The starting design is a 63-residue helical minibinder set against a hemerythrin-like domain-containing protein from Roseimaritima.

Target sequence: MSEEKPGNRVTINAAFLQEIKADHQQLKELLDHLRQLSSQPQAIPNHCREYVDLLEQLCDQLAFHFTLEEAYGYFEDALESSPRLDNQACALRAQHAELFVLARDMADGAAQKNLQAVPHCEQLAEQFMTFDKALKAHESAELNLILAALEEDLGGGD

Starting binder: PSAMEILSEFYETFQRRQKENPGRDTNDILDELQEEFRKKYPGLTAENAGRLAYAVVKLMQNQ

Predicted structure:
């Protein structure tokens, strides 16, 4: 069944929650592994192939992750009475492309550089830490949007 | 109640039900809670109930 129609959203149910849960588990495992290796850049030369493979897997998993978030539709759920939240949702959706470019640049750089040279590994690890910080901030902002949307629907007191 | 209070209640209810039903699929529990909370809070849309379930998955990611 096509998911291409504007305004159509996947309803959050047990089947979709299973996809979201599997996605988060895989993404967490990739990020934890990359965090471990990136915390000791001097050890990356002993794990060069693995590091490159993990960055490629991160790009694939991140693309899938953002596809699921966009199918959930919280970006396209125009809060008709709240232009501020709509602007936040649009900004968060735009960050998907920005984060993917950062991940792609890391994977491409890792594939092209001599990872037997520790300074190259230090540069990649720093890139990863910058990416990881941006991704964490993005995920926190998504949670905050969810809470803000809920508060709007509840009337926020009077 | 505030959005944070509803999320906290949702998360606490999820944790309690999971503990009481250790063999149950956590996604089935989240699906049930969405419907239960919509009945409890008439202003809660299906989309916002889904947002609560999604938020729980994100919070569990940090465990």
């Amino acid at each position: 069944m096509s998911e291409e129609k504007p305004g159509n959203r996947v309803t959050i149910n047990a089947a979709f929650l299973q996809e979201i849960k599997a996605d988060h588990q895989q993404l967490k495992e990739l990020l934890d592994h990359l965090r471990q290796l990136s915390s000791q850049p001097q050890a990356i030369p002993n794990h060069c192939r693995e590091y490159v493979d993990l960055l490629e897997q991160l790009c694939d998993q991140l693309a899938f992750h953002f596809t699921l978030e966009e199918a959930y539709g919280y970006f396209e759920d125009a809060l008709e009475s709240s232009p501020r939240l709509d602007n936040q949702a649009c900004a968060l959706r735009a960050q998907h492309a920005e984060l993917f470019v950062l991940a792609r640049d890391m994977a491409d750089g890792a594939a092209q550089k001599n990872l037997q040279a520790v300074p190259h590994c230090e540069q990649l690890a720093e890139q990863f830490m910058t990416f990881d910080k941006a991704l964490k901030a993005h995920e926190s902002a998504e949670l905050n949007l969810i809470l803000a949307a809920l508060e709007e629907d509840l009337g926020g007191g009077d | 109640p505030s959005a944070m209070e509803i999320l906290s209640e949702f998360y606490e209810t999820f944790q309690r039900r999971q503990k009481e039903n250790p063999g149950r699929d956590t996604n089935d529990i989240l699906d049930e809670l969405q419907e239960e909370f919509r009945k409890k809070y008439p202003g809660l849309t299906a989309e916002n109930a889904g947002r609560l379930a999604y938020a729980v998955v994100k919070l569990m990611q940090n465990q």

The binder's third helix supplies most of the interface. Its Tyr54 lies against target Ile20, Tyr72 and Ile146, its Lys58 forms salt bridges with target Glu69, Glu139 and Glu142, and its Gln61 hydrogen-bonds to target His24. The first helix rests on target Leu147, Leu150 and Leu154, and the second meets the stretch from target Ala14 to Lys21. All structures and binding effects described here are predicted by computation, not measured.

## Design 1: position 61

According to the prediction, replacing glutamine 61 with phenylalanine makes the binder far better at holding the target. Glutamine reaches only target His24. The ring gives up that hydrogen bond but packs against target His24, Leu27, Lys28, Leu31 and Glu139, while binder Lys58 now hydrogen-bonds to the histidine. Covering this largely nonpolar patch probably explains the gain. This design becomes the running best.

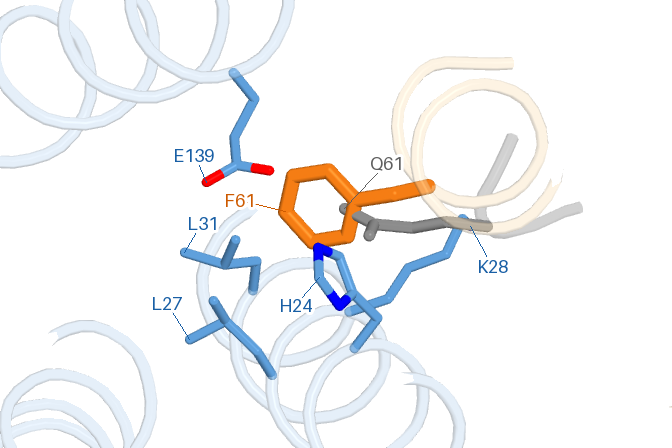
Glutamine 61 (old side chain, gray) to phenylalanine (new, orange), with target His24, Leu27, Lys28, Leu31 and Glu139 (blue). In every panel, a dashed line is a polar contact in that particular model; the discussion ignores those that don't recur across predictions.

## Design 2: position 26

With threonine 26 changed to glycine, the predicted strength of binding persists. Threonine hydrogen-bonds to target Lys21, which glycine only grazes, so that bond seems to be worth little. Threonine stays.

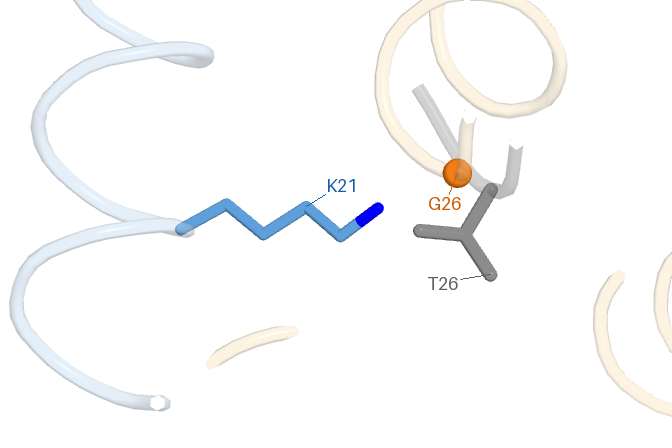
Threonine 26 to glycine, beside target Lys21.

## Design 3: positions 27, 54 and 61

Taken together, asparagine 27 to methionine, tyrosine 54 to glutamate and phenylalanine 61 to methionine are predicted to be much worse. Binder Met27 adds contact with target Leu17, but Glu54 trades target Ile20 and Phe75 for Tyr74, bringing a charge into nonpolar surroundings. Met61 retains only target His24 and Leu27. Losing either ring could be costly, and the replacements are all dropped.

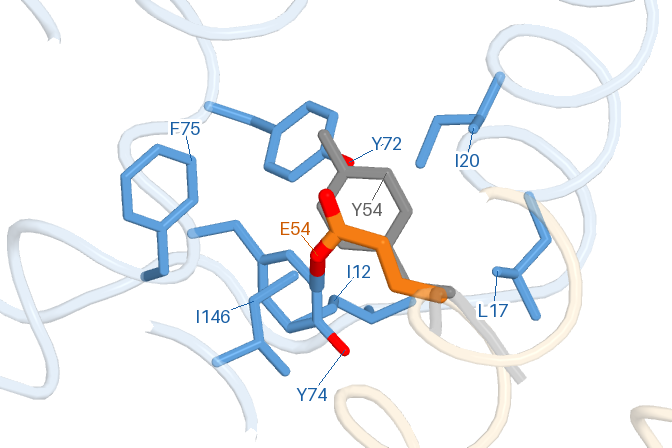
Tyrosine 54 to glutamate, among target Ile20, Tyr74, Phe75 and Ile146.

## Design 4: position 59

The leucine 59 to tyrosine variant loses predicted affinity. Tyrosine keeps leucine's contact with target Leu143 and adds hydrogen bonds to target Glu142 and the Glu139 backbone. Elsewhere, however, contacts shift, and binder Arg51 loses a salt bridge to target Asp153. Accommodating the ring may cost more than the new bonds repay, so leucine remains.

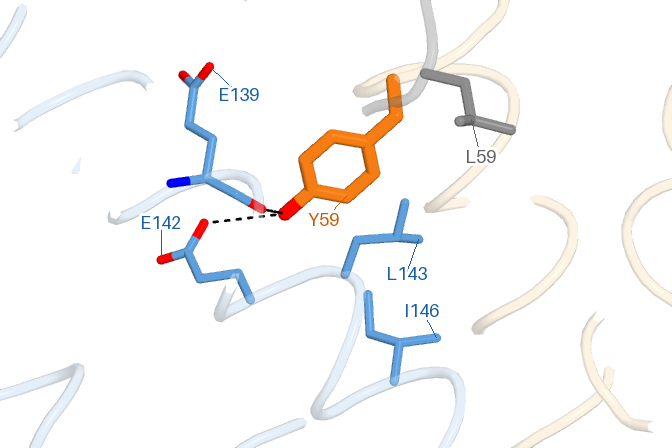
Leucine 59 to tyrosine, with target Glu139, Glu142 and Leu143.

## Design 5: position 62

Changing asparagine 62 to leucine is expected to leave the binder gripping the target more tightly. A hydrogen bond to target Ser140 gives way to packing against target Lys136, Glu139 and Ser140. Even charged residues have nonpolar carbon stems, and leucine plausibly benefits by covering them. It joins Phe61 in the running best.

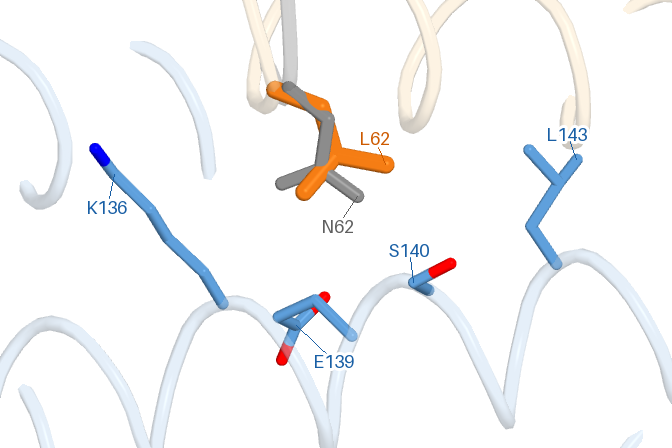
Asparagine 62 to leucine, with target Lys136, Glu139 and Ser140.

## Design 6: positions 7, 38 and 54

In the model, leucine 7 to valine, arginine 38 to valine and tyrosine 54 to isoleucine make the binder worse at holding the target. Binder Val7 still touches target Leu147, and neither residue at position 38 makes lasting contact. Ile54 keeps target Ile20 but exchanges Ile146 for Ile12 and Tyr74, and binder Glu47 loses a salt bridge to target Arg9. The missing ring is a plausible cause, though it is not tested alone. None is kept.

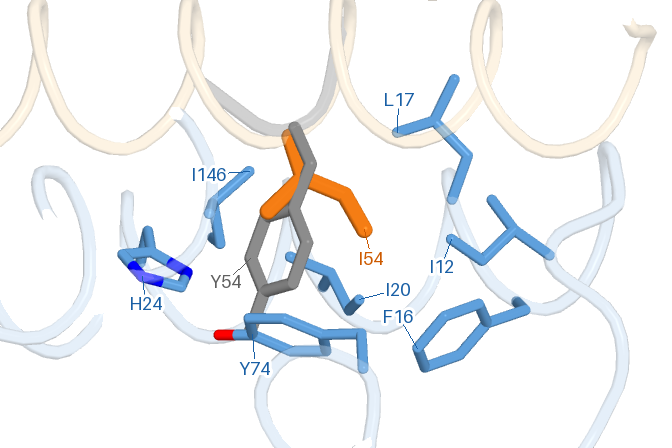
Tyrosine 54 to isoleucine, with target Ile12, Ile20, Tyr74 and Ile146.

## Design 7: positions 54, 60 and 61

For the variant combining tyrosine 54 to serine, methionine 60 to phenylalanine and phenylalanine 61 to valine, computed binding strength shrinks sharply. Binder Ser54 hardly reaches the target, and Val61 touches only target His24. Phe60, like the methionine before it, merely brushes target Lys28, so it apparently cannot stand in for the lost rings. The running best stands.

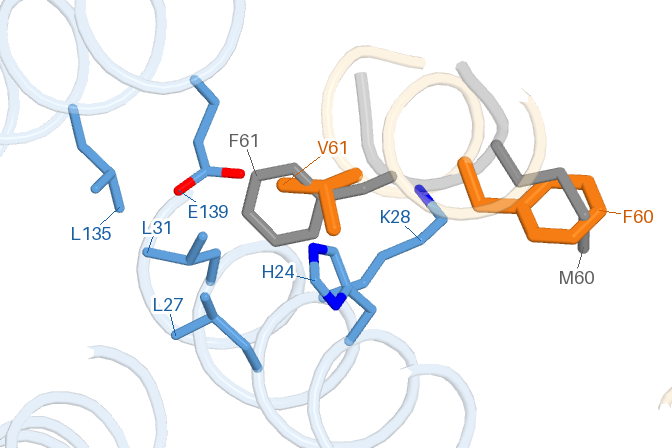
Phenylalanine 61 to valine and methionine 60 to phenylalanine, with target His24, Leu27, Lys28 and Leu31.

## Design 8: positions 26, 48 and 58

The forecast for threonine 26 to isoleucine, asparagine 48 to threonine and lysine 58 to phenylalanine is far worse. The binder shifts on the target: Ile26 moves from target Lys21 to Leu17, and Thr48 from target Leu150 to Asp153. Phe58 packs against target Glu69, Tyr72, Tyr74 and Ile146 but cannot reproduce lysine's salt bridges. Leaving the glutamate cluster without that positive partner may be the main cost. The set is discarded.

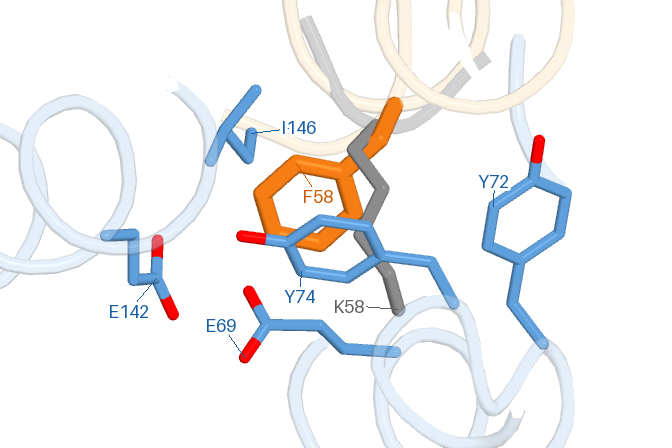
Lysine 58 to phenylalanine, with the old binder laid onto the new pose, near target Glu69, Tyr72, Tyr74, Glu142 and Ile146.

## Design 9: position 47

The glutamate 47 to aspartate variant keeps its predicted affinity. The shorter acid preserves the salt bridge with target Arg9 and no longer crowds the like charges of target Asp77 and Asp153. That relief brings no evident benefit, and glutamate stays.

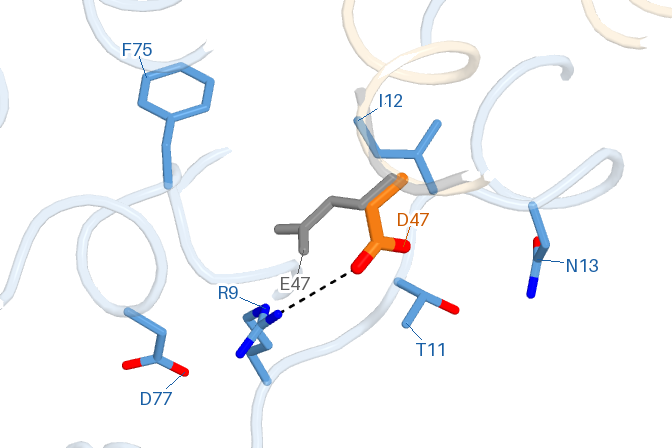
Glutamate 47 to aspartate, with target Arg9 and Asp77.

## Design 10: position 61

Changing phenylalanine 61 to lysine is expected to leave the binder holding on far less tightly. Lysine contacts only target His24, abandoning Leu27, Lys28, Leu31 and Glu139, and neighboring binder residues lose contacts too. As a lone replacement, it isolates the value of the ring: a slender, charged chain seems unable to cover this patch. Phenylalanine is retained.

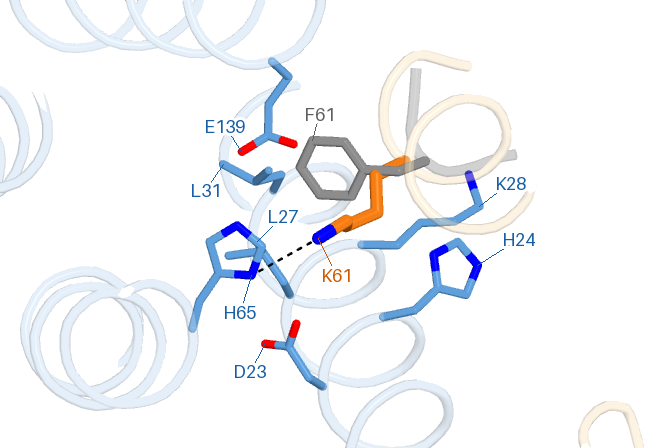
Phenylalanine 61 to lysine, with target His24, Leu27, Lys28, Leu31 and Glu139.

## Design 11: position 27

By the prediction, asparagine 27 to leucine makes the binder no better or worse at holding the target. Leucine loses a hydrogen bond to target Gln18, still packs against Gln18 and Lys21, and adds target Leu17. The exchange appears roughly even, and asparagine remains.

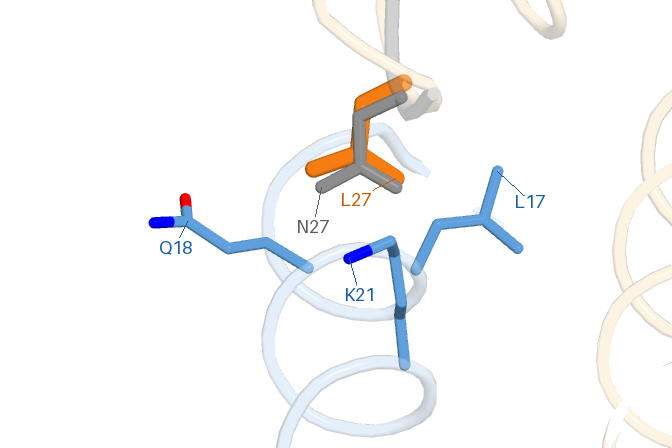
Asparagine 27 to leucine, with target Leu17, Gln18 and Lys21.

## Design 12: positions 4, 48 and 61

With methionine 4, asparagine 48 and phenylalanine 61 each changed to glutamine, modelled binding strength falls steeply. Binder position 4 still just skims target Leu147 and Glu151, and position 48 still rests on target Leu150. Gln61 recovers its original hydrogen bond to target His24 but forfeits the broad packing, the likeliest source of the loss. Nothing is carried forward.

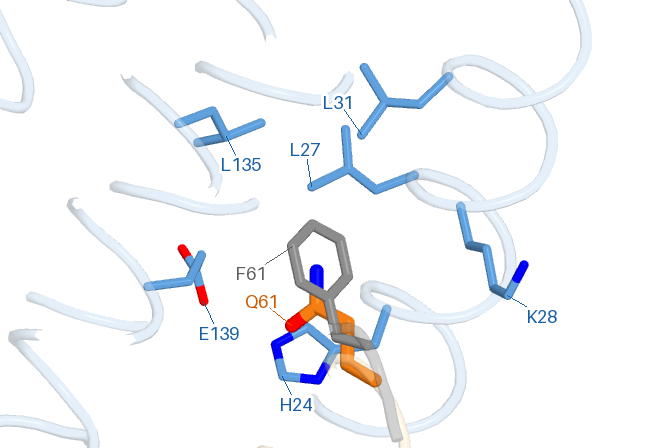
Phenylalanine 61 to glutamine, with target His24, Leu27, Lys28 and Leu31.

## Design 13: position 48

In a word, the predicted effect of asparagine 48 to glutamine alone is neutral. Both amides lie against target Leu150. This supports the inference that the previous loss arose elsewhere, probably at binder position 61. Asparagine stays.

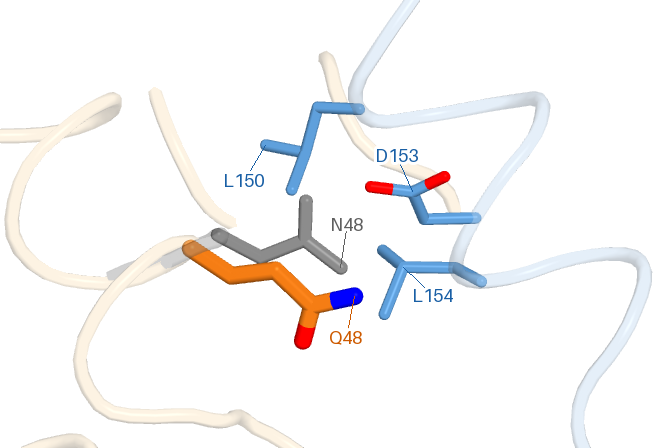
Asparagine 48 to glutamine, with target Leu150, Asp153 and Leu154.

## Design 14: position 60

The methionine 60 to isoleucine variant holds its computed affinity. Either side chain makes only glancing contact with target Lys28, so there is presumably little to gain or lose. The running best is unchanged.

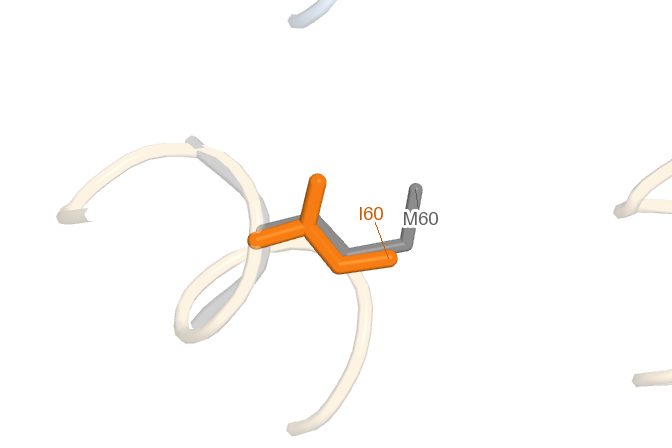
Methionine 60 to isoleucine, with no target residue close enough to be drawn.

## Design 15: positions 26, 51 and 55

Together, threonine 26 to aspartate, arginine 51 to threonine and alanine 55 to leucine are expected to leave the binder more tightly bound. Binder Asp26 stays against target Lys21 without the hydrogen bond. Thr51 gives up arginine's salt bridge to target Asp153 and settles on Leu150. Where alanine scarcely reached the target, Leu55 packs against its Leu143, Ile146 and Leu147. Filling that nonpolar space is an attractive explanation, but no replacement can be credited separately. All three enter the running best.

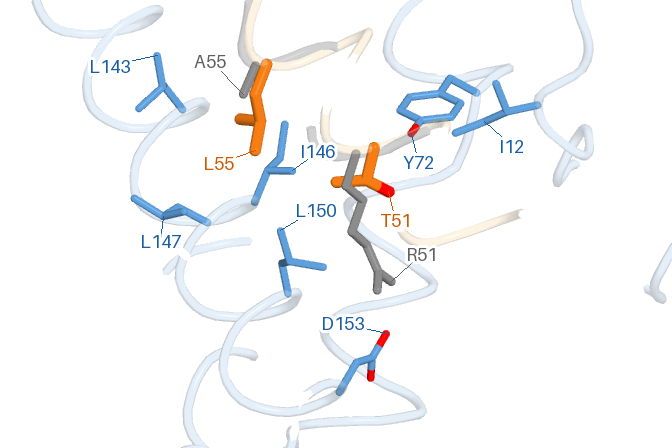
Arginine 51 to threonine and alanine 55 to leucine, with target Leu143, Ile146, Leu147, Leu150 and Asp153.

## Design 16: position 59

According to the model, leucine 59 to lysine leaves the binder's hold about the same. Lysine also packs against target Leu143, presumably through its carbon chain. This position seems to accept a flexible side chain more readily than the bulky tyrosine. Leucine is kept.

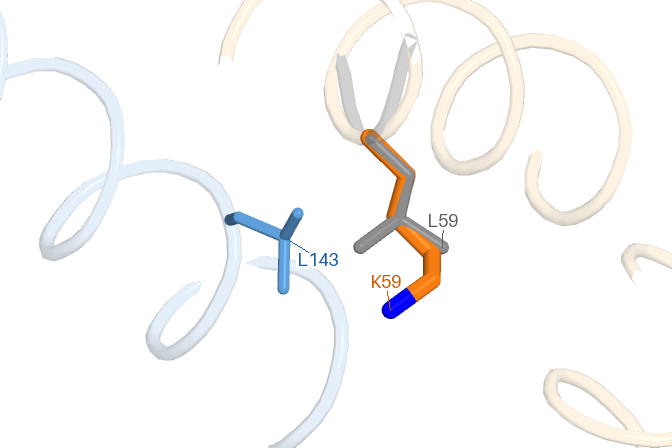
Leucine 59 to lysine, beside target Leu143.

## Design 17: positions 6, 47 and 57

For isoleucine 6 to leucine, glutamate 47 to aspartate and valine 57 to leucine combined, predicted binding strength holds steady. Binder Leu6 sits more fully on target Leu154, and Asp47 keeps the bridge to target Arg9. Leu57 shifts its packing from target Lys21 and His24 to Leu17 and Ile20, with a backbone hydrogen bond to His24. Losses elsewhere, including binder Phe61's contact with target Leu31, may offset these gains. The set is not adopted.

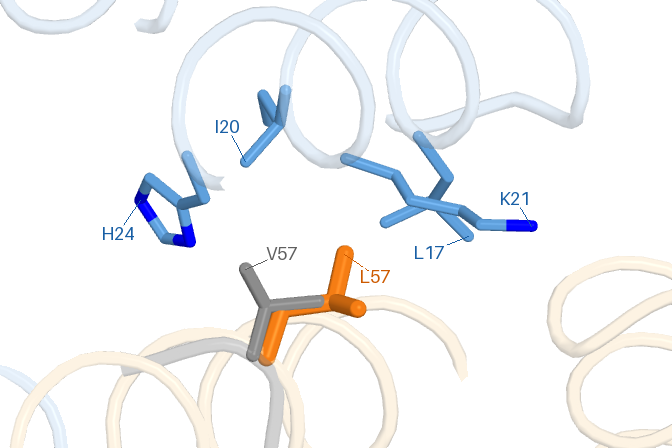
Valine 57 to leucine, with target Leu17, Ile20, Lys21 and His24.

## Design 18: positions 3, 61 and 63

The computed verdict on alanine 3 to asparagine, phenylalanine 61 to arginine and glutamine 63 to aspartate is much worse. Binder Asn3 stays by target Glu151, trading Leu150 for Leu154, while Asp63 makes no stable contact. Arg61 hydrogen-bonds to target His24, touches Leu27 and pairs with Glu139, but loses Lys28 and Leu31. Polar bonds again seem a poor substitute for the ring, although the other replacements may contribute. None is retained.

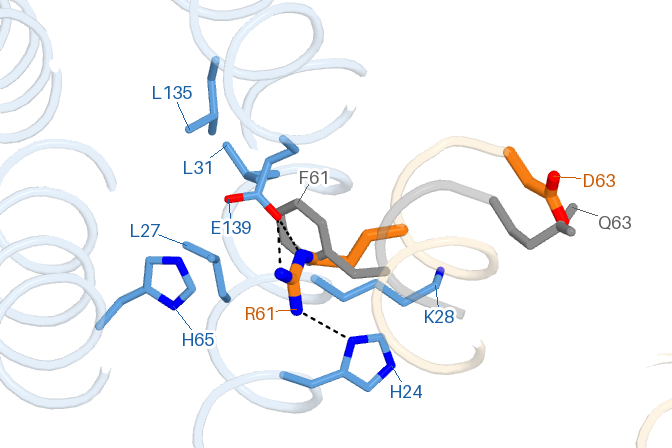
Phenylalanine 61 to arginine and glutamine 63 to aspartate, with target His24, Leu27, Lys28, Leu31 and Glu139.

## What the target wants

The overall best is design 15, which carries Asp26, Thr51, Leu55, Phe61 and Leu62. It is predicted to bind far better than the starting design, through a confidently modelled interface.

Final binder: PSAMEILSEFYETFQRRQKENPGRDDNDILDELQEEFRKKYPGLTAENAGTLAYLVVKLMFLQ

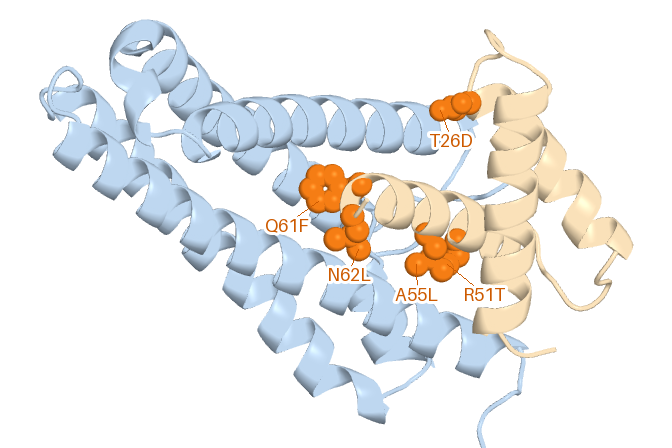
The final complex, with the target pale blue, the binder pale orange and side chains that differ from the start as orange spheres.

The predictions favor broad nonpolar packing along the binder's third helix. The clearest preference is for phenylalanine at position 61, covering target His24, Leu27 and Leu31, followed by leucine at 62, against target Glu139 and Ser140. On the evidence of combined replacements only, they also favor tyrosine at 54 near target Ile20 and Ile146, leucine at 55 against target Leu143, Ile146 and Leu147, and a positive lysine at 58 among the target's glutamates.

Binder positions 26, 27, 47, 48 and 60 tolerate the single replacements tried. The changes to avoid, by these predictions, are smaller or charged substitutes for the rings at 54 and 61, removal of the charge at 58, and tyrosine at 59, even when the new side chain offers extra hydrogen bonds.